The target is transcription elongation factor GreAB from Bacteroidota, or possibly one domain of it. The site combines an acidic helical stretch, hydrophobic side chains, a loop and neighboring strands. The binder is a nanobody, numbered sequentially along its chain rather than by an antibody scheme. Nothing here has been measured: all structures and effects on binding are computed.

Target sequence: MIDIKKLDEDLTALVKAKIALSKLTYADNDYDKIEEELHDLEDDFQENYGEYLEEALADVHDEFCPDNDVLLPIAYLADEYVVTEDTIDVAPGHGVLVEADDFASSKVTLALAPKPTRIVLQAGNDHKEVVWKAS

Starting nanobody: QVQLQESGGGLVQPGGSLRLSCAASGRIFVILQMSWFRQAPGKEREFVAVAYRTGGLTFYADSVQGRFTVSRDDAKNTVYLQMNSLKPEDTAVYYCAIRVKDPSGSSFRYWGQGTQVTVSA

At the outset, the nanobody's CDR2 lies against the target's Glu63, Phe64 and Phe103, while basic side chains in CDR3 pair with the target's Asp59, Asp62, Asp101 and Asp102. Each step makes substitutions in the nanobody and is compared with the working design, the best so far.

The first step puts tryptophan in place of Phe59 in CDR2, and predicted binding is weaker. Phenylalanine rests against the target's Phe103 and His127; the larger ring keeps both and also reaches Leu121 and Ala123. These contacts do not explain the loss, and phenylalanine stays.

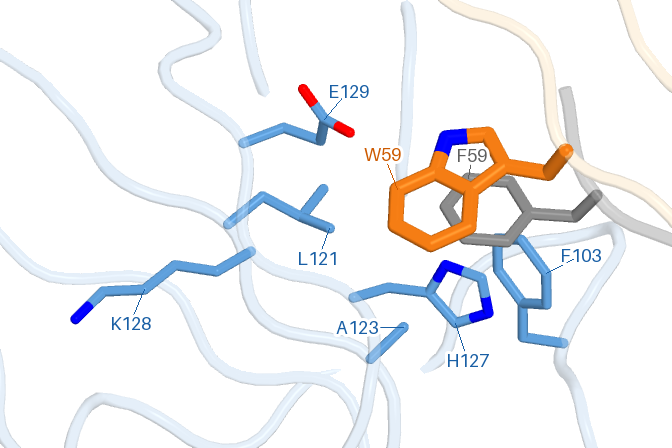
Tryptophan (orange, new) in place of Phe59 (gray, old), with target residues in blue, including Phe103, Leu121, Ala123 and His127. Only one of the repeated predictions is pictured each time, with dashes for its possible hydrogen bonds; a bond that most other predictions lack is treated as absent in the text.

Asparagine in place of Gly55, also in CDR2, is computed to be favorable. Glycine makes no lasting contact, whereas the amide hydrogen-bonds to the backbone of the target's Val130. A short polar side chain probably suits the exposed backbone of this strand. Asn55 enters the working design.

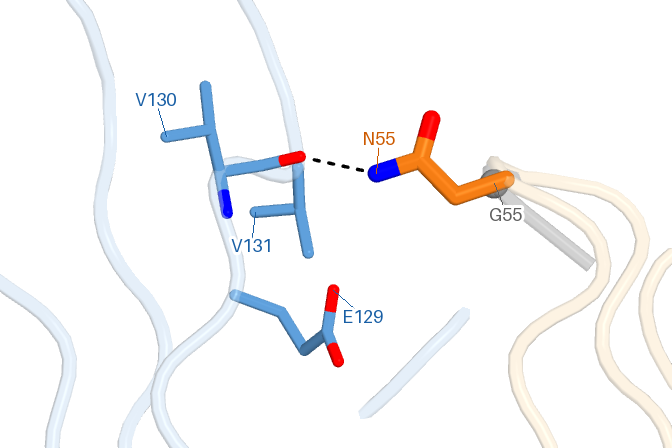
Asparagine in place of Gly55, beside the target's Glu129, Val130 and Val131.

The next step combines glutamine in place of Leu57, asparagine in place of Arg99 and serine in place of Gly105. Predicted binding is much weaker, and the complex cannot be modelled reliably. In the working design, Leu57 covers the target's Phe64 and Glu129, Arg99 forms a salt bridge with its Asp101, and Gly105 only grazes its Asp62. Giving up hydrophobic cover and a charge pair together may be too costly. None of these substitutions is kept.

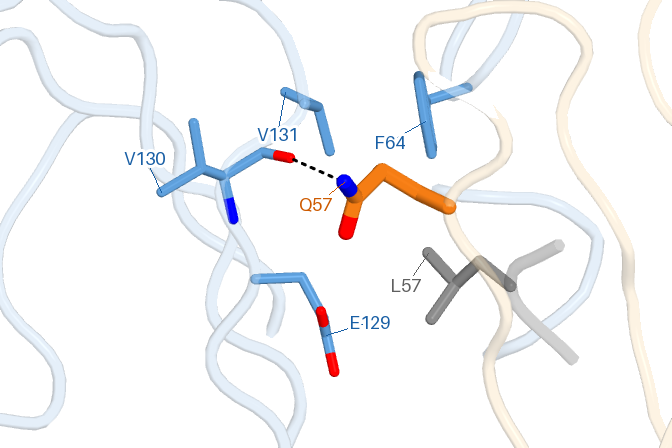
Glutamine in place of Leu57, near the target's Phe64 and Glu129.

With asparagine in place of Val50, tryptophan in place of Phe59 and methionine in place of Arg99, predicted affinity is lower. Positions 50 and 59 both lose the target's Phe103, and the tryptophan merely brushes its Ser106. Methionine still lies against the target's Pro66 but has no charge to pair with Asp101. The nanobody's Gln33 and Phe37 lose contacts too. The damage is spread out, and the set is dropped.

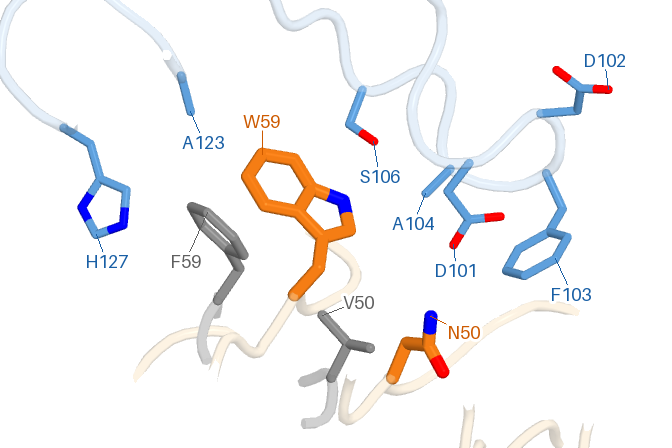
Tryptophan in place of Phe59 and asparagine in place of Val50, around the target's Asp102, Phe103 and Ser106.

Predicted binding is stronger with phenylalanine in place of Tyr52, methionine in place of Gly105 and valine in place of Ser107. The ring at 52 still meets the target's Glu63, Phe64 and Phe103, so its hydroxyl seems dispensable. In CDR3, Val107 gains a contact with the target's Asp62, while Met105 finds no steady partner. Closer packing may help, but the credit cannot be divided. All three are carried forward.

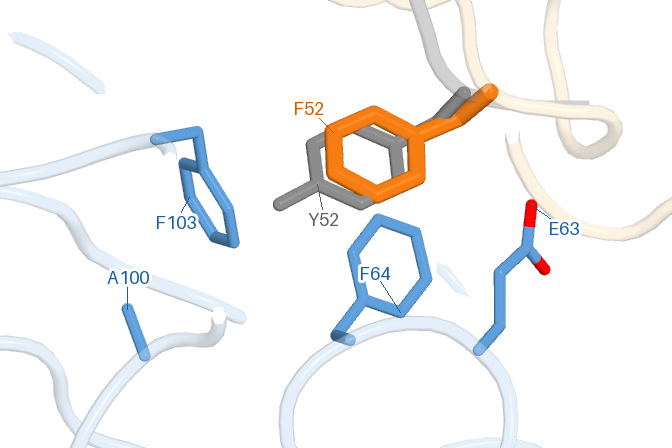
Phenylalanine in place of Tyr52, among the target's Glu63, Phe64 and Phe103.

Another step introduces aspartate in place of Leu32, leucine in place of Phe52, arginine in place of Leu57 and tyrosine in place of Phe59. It is predicted to be very harmful, and no dependable binding arrangement emerges. Leu32, in CDR1, normally lies against the target's Asp62 and Glu63, which would probably repel an aspartate. The other substitutions alter the hydrophobic group covering the target's Phe64 and Phe103. The working design stands.

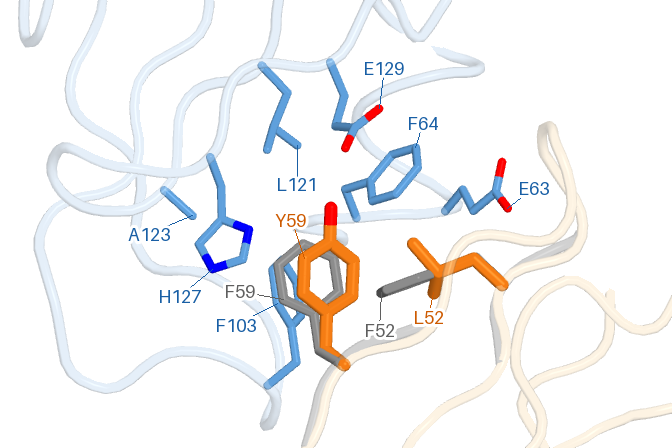
Leucine in place of Phe52 and tyrosine in place of Phe59, laid onto the earlier design's pose near the target's Phe64, Phe103 and His127.

Threonine in place of Ile28, aspartate in place of Val30, alanine in place of Gln33 and tryptophan in place of Phe59 are together computed to be favorable. Positions 28 and 30 make no steady contact before or after. Ala33 gives up glutamine's hydrogen bonds to the target's Asp101 and Glu63 backbone, while Trp59 adds the target's Ala123 to Phe103 and His127.

Nearby contacts rearrange: the nanobody's Phe47 and Val50 leave the target's Phe103, Phe47 reaches Ala104, and Val50 and Phe52 meet Asp102. Since tryptophan alone was unfavorable earlier, its value may depend on its surroundings, or the gain may come from the other substitutions. All four join the working design.

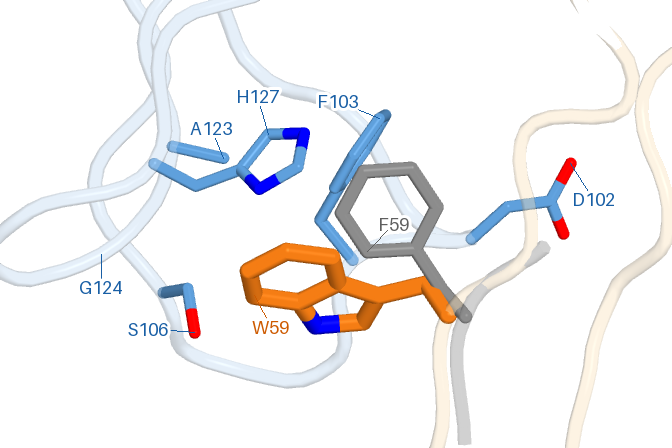
Tryptophan in place of Phe59, beside the target's Phe103, Ala123 and His127.

Predicted affinity is far lower with isoleucine in place of Leu32, glutamine in place of Ser35, asparagine in place of Thr54 and aspartate in place of Asn55. Ile32 loses the target's Glu63, and Asn54 loses threonine's side-chain hydrogen bond to it. Asp55 abandons the target's Val130 and Glu129, both now hydrogen-bonded by asparagine, plausibly because it lacks a donor and repels the glutamate. New bonds from Gln35 to the target's Asp102 and from Asn54 to its Val131 backbone do not rescue the set, which is discarded.

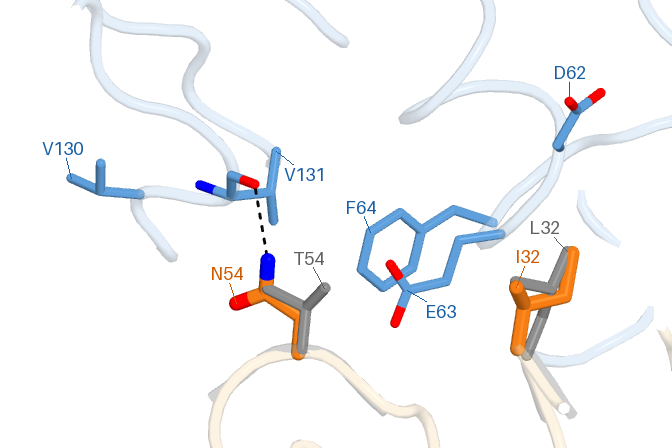
Asparagine in place of Thr54 and isoleucine in place of Leu32, near the target's Asp62, Glu63 and Val131.

Valine in place of Arg99, on its own, is predicted to be harmful. By this point arginine hydrogen-bonds to the target's Glu63 backbone, lies along Pro66 and forms a salt bridge with Asp102. Valine only skims the target's Asp62 and Pro66. Reach and positive charge both seem useful here, and arginine stays.

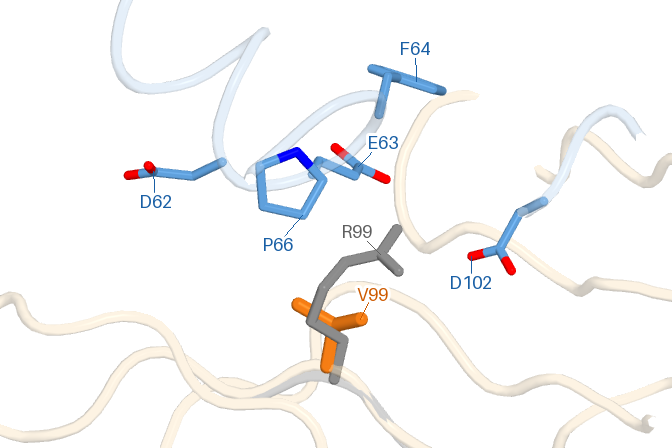
Valine in place of Arg99, among the target's Asp62, Glu63, Pro66 and Asp102.

A step with tyrosine in place of Leu32, phenylalanine in place of Val50 and lysine in place of Arg99 makes predicted binding much weaker. Lysine keeps arginine's polar contacts but loses the target's Pro66, and Tyr32 adds a hydrogen bond to its Asp62. However, the nanobody shifts, and its Phe52 leaves the target's Glu63 and Asp102. The bulkier rings may force that shift. The set is not adopted.

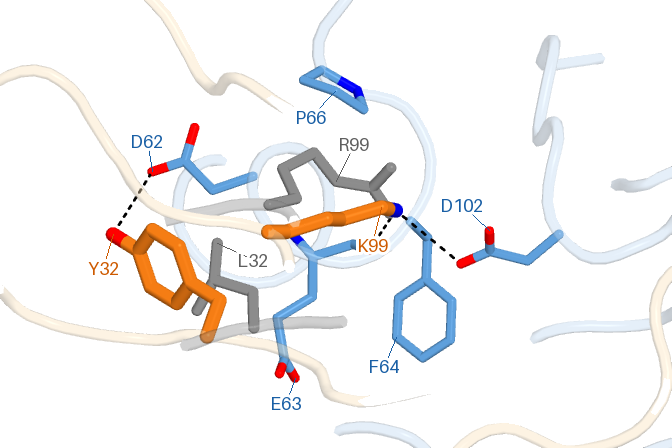
Lysine in place of Arg99 and tyrosine in place of Leu32, near the target's Asp62, Glu63, Pro66 and Asp102.

Methionine in place of Phe52 is computed to be strongly unfavorable. It keeps the target's Glu63 and Phe64 but loses Asp102 and Phe103, and the nanobody's Leu57 slips off the target's His127. A broad, rigid ring apparently spans helix and loop better than a flexible chain, so Phe52 remains.

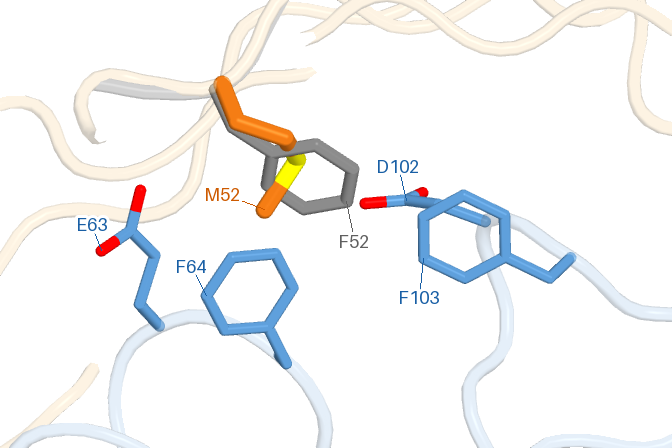
Methionine in place of Phe52, between the target's Glu63, Phe64, Asp102 and Phe103.

Next come histidine in place of Val50, histidine in place of Phe52, tyrosine in place of Thr54 and tyrosine in place of Lys101. Predicted affinity is much lower, with no trustworthy model of the complex. The set makes the hydrophobic center more polar, adds bulk where threonine bonds to the target's Glu63, and removes the lysine that pairs with its Asp59 and Asp62. Any of these could matter, and none is retained.

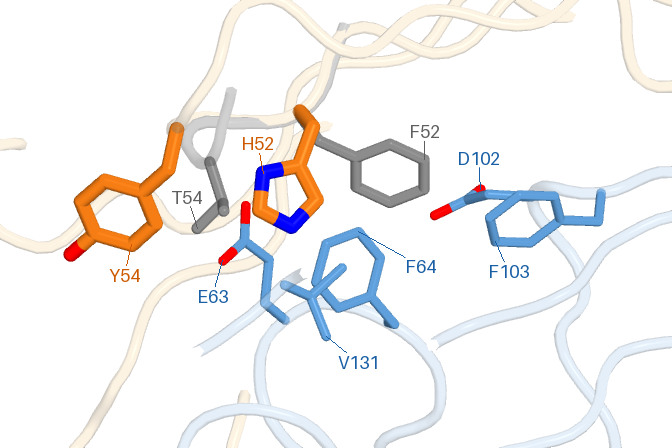
Histidine in place of Phe52 and tyrosine in place of Thr54, laid onto the earlier design's pose near the target's Glu63, Phe64 and Phe103.

Tyrosine in place of Phe52, histidine in place of Arg53, threonine in place of Trp59 and lysine in place of Val107 are jointly predicted to be very harmful. His53 preserves the backbone hydrogen bond to the target's Glu63. But Tyr52 loses the target's Asp102 and Phe103, the small Thr59 loses Ala123 and His127, and Lys107 trades Asp62 for Pro66. Reduced coverage is a plausible cause, and the working design is unchanged.

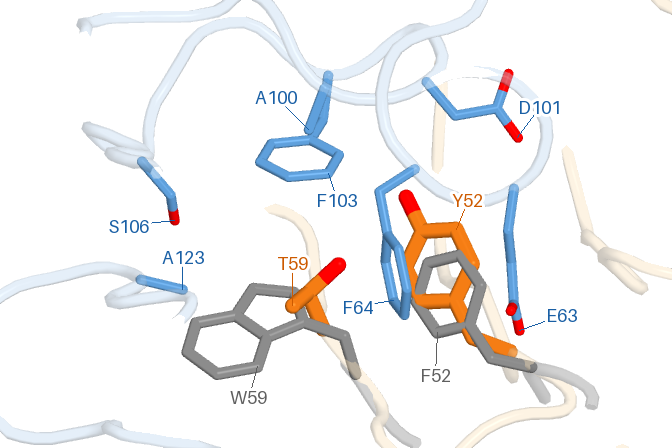
Tyrosine in place of Phe52 and threonine in place of Trp59, near the target's Phe64, Phe103 and Ala123.

With lysine in place of Asn55, predicted binding is weaker. Although the target's Glu129 is acidic, lysine makes no lasting contact, and asparagine's bonds to Glu129 and the Val130 backbone disappear. The nanobody's Thr54 also leaves the target's Phe64 and Val131, while Arg53 gains salt bridges to its Asp59 and Glu63. Hydrogen-bond geometry seems to count for more than charge at 55, and asparagine is kept.

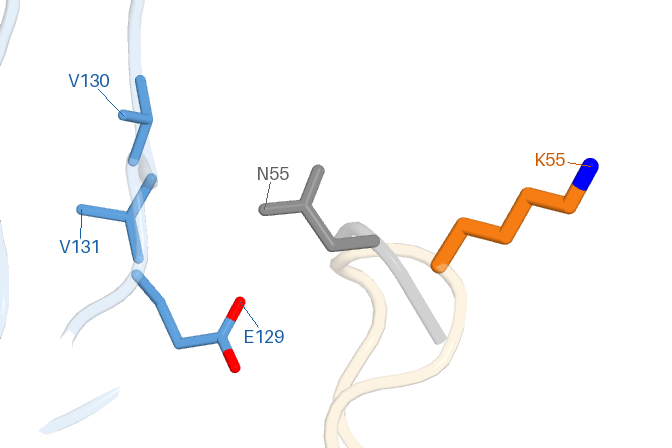
Lysine in place of Asn55, beside the target's Glu129, Val130 and Val131.

The combination of valine in place of Trp59, arginine in place of Val107 and lysine in place of Arg109 is computed to be highly unfavorable. Arg107 gains a salt bridge with the target's Asp62 and a hydrogen bond to its Pro66 backbone. Against that, Val59 holds only the target's Phe103, and Lys109 loses arginine's salt bridge with Asp102. These losses presumably outweigh the gains, and the set is dropped.

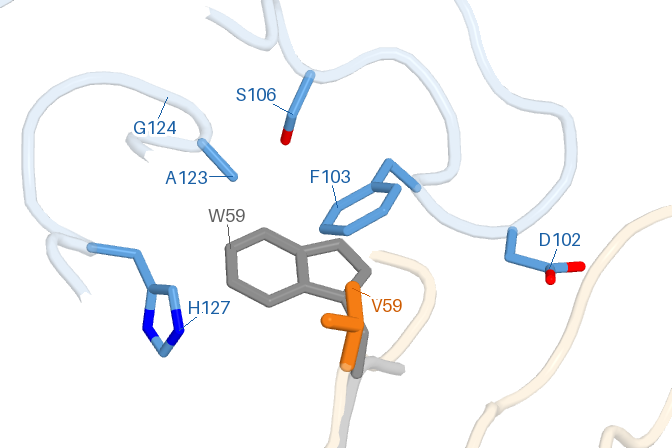
Valine in place of Trp59, near the target's Phe103, Ala123 and His127.

Valine in place of Leu32, tyrosine in place of Ser35 and isoleucine in place of Thr54 give far lower predicted affinity and no credible docked structure. Valine shortens the side chain against the target's Asp62 and Glu63, tyrosine may crowd its Asp102, and isoleucine lacks the hydroxyl that bonds to Glu63. Their separate effects are unknown, and none is carried forward.

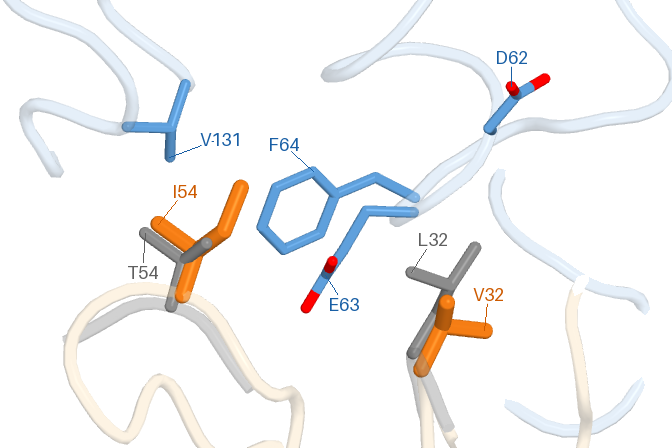
Isoleucine in place of Thr54 and valine in place of Leu32, near the target's Asp62, Glu63, Phe64 and Val131.

With tyrosine in place of Phe52, phenylalanine in place of Trp59 and serine in place of Val107, predicted binding is much weaker. Tyr52 keeps the ring's contacts and adds a hydrogen bond to the target's Asp102. Phe59 exchanges the target's Ala123 for Leu121, and Ser107 leaves its Asp62. The nanobody's Thr54, Asn55 and Leu57 each lose a contact as well. All three substitutions restore starting residues, which suggests that a residue's value depends on the rest of the design. They are not kept.

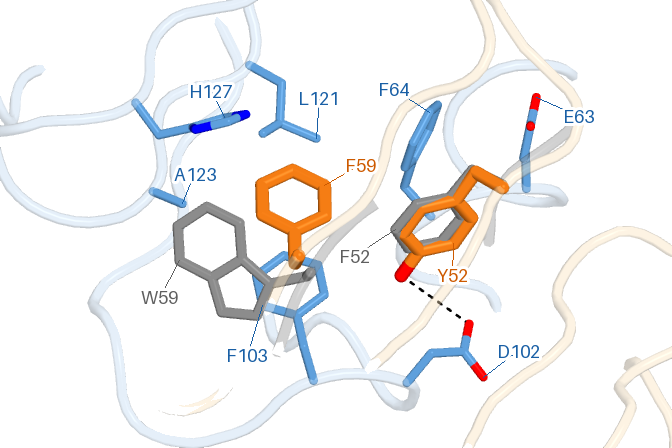
Phenylalanine in place of Trp59 and tyrosine in place of Phe52, near the target's Asp102, Phe103, Leu121 and His127.

The best design overall carries Thr28, Asp30, Ala33, Phe52, Asn55, Trp59, Met105 and Val107. Its predicted binding is much stronger than that of the starting nanobody, and its interface is modelled with confidence.

Final nanobody: QVQLQESGGGLVQPGGSLRLSCAASGRTFDILAMSWFRQAPGKEREFVAVAFRTNGLTWYADSVQGRFTVSRDDAKNTVYLQMNSLKPEDTAVYYCAIRVKDPSMSVFRYWGQGTQVTVSA

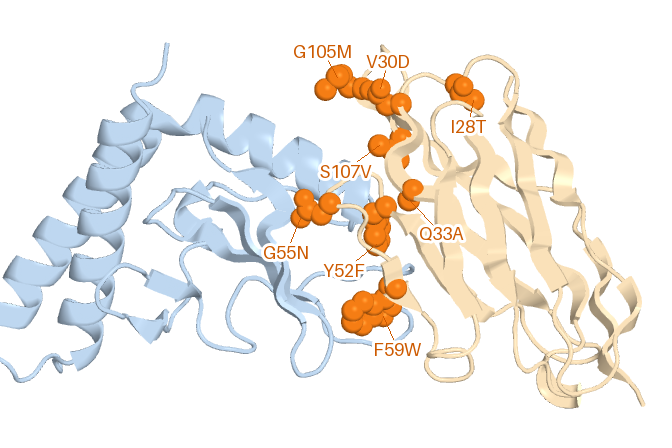
The whole final complex, with the target in pale blue, the nanobody in pale orange and side chains that differ from the start as orange spheres.

The predictions favor a binder with a hydrophobic center and well-placed polar groups around it. The clearest preferences, from single substitutions, are phenylalanine at nanobody position 52 to span the target's Phe64 and Phe103, asparagine at 55 to bond with its Glu129 and Val130 backbone, and arginine at 99 to reach its Glu63 backbone and Asp102.

Evidence from combined substitutions is less direct. It favors keeping the nanobody's Leu32 and Val107 against the target's acidic helix, a small hydrophobic residue at 50, Thr54 bonded to the target's Glu63, and Leu57 over its Phe64. Position 59 suits an aromatic ring, with tryptophan favored only alongside other changes. The nanobody's Lys101 and Arg109 supply positive charge for the target's aspartates.

The predictions argue against flexible or small replacements for the rings at 52 and 59, acidic side chains facing the target's acids, and added bulk at 32, 35, 50 or 54, though most of these were tried only in combination. They also give little reward for a new hydrogen bond or salt bridge gained at the cost of existing contacts.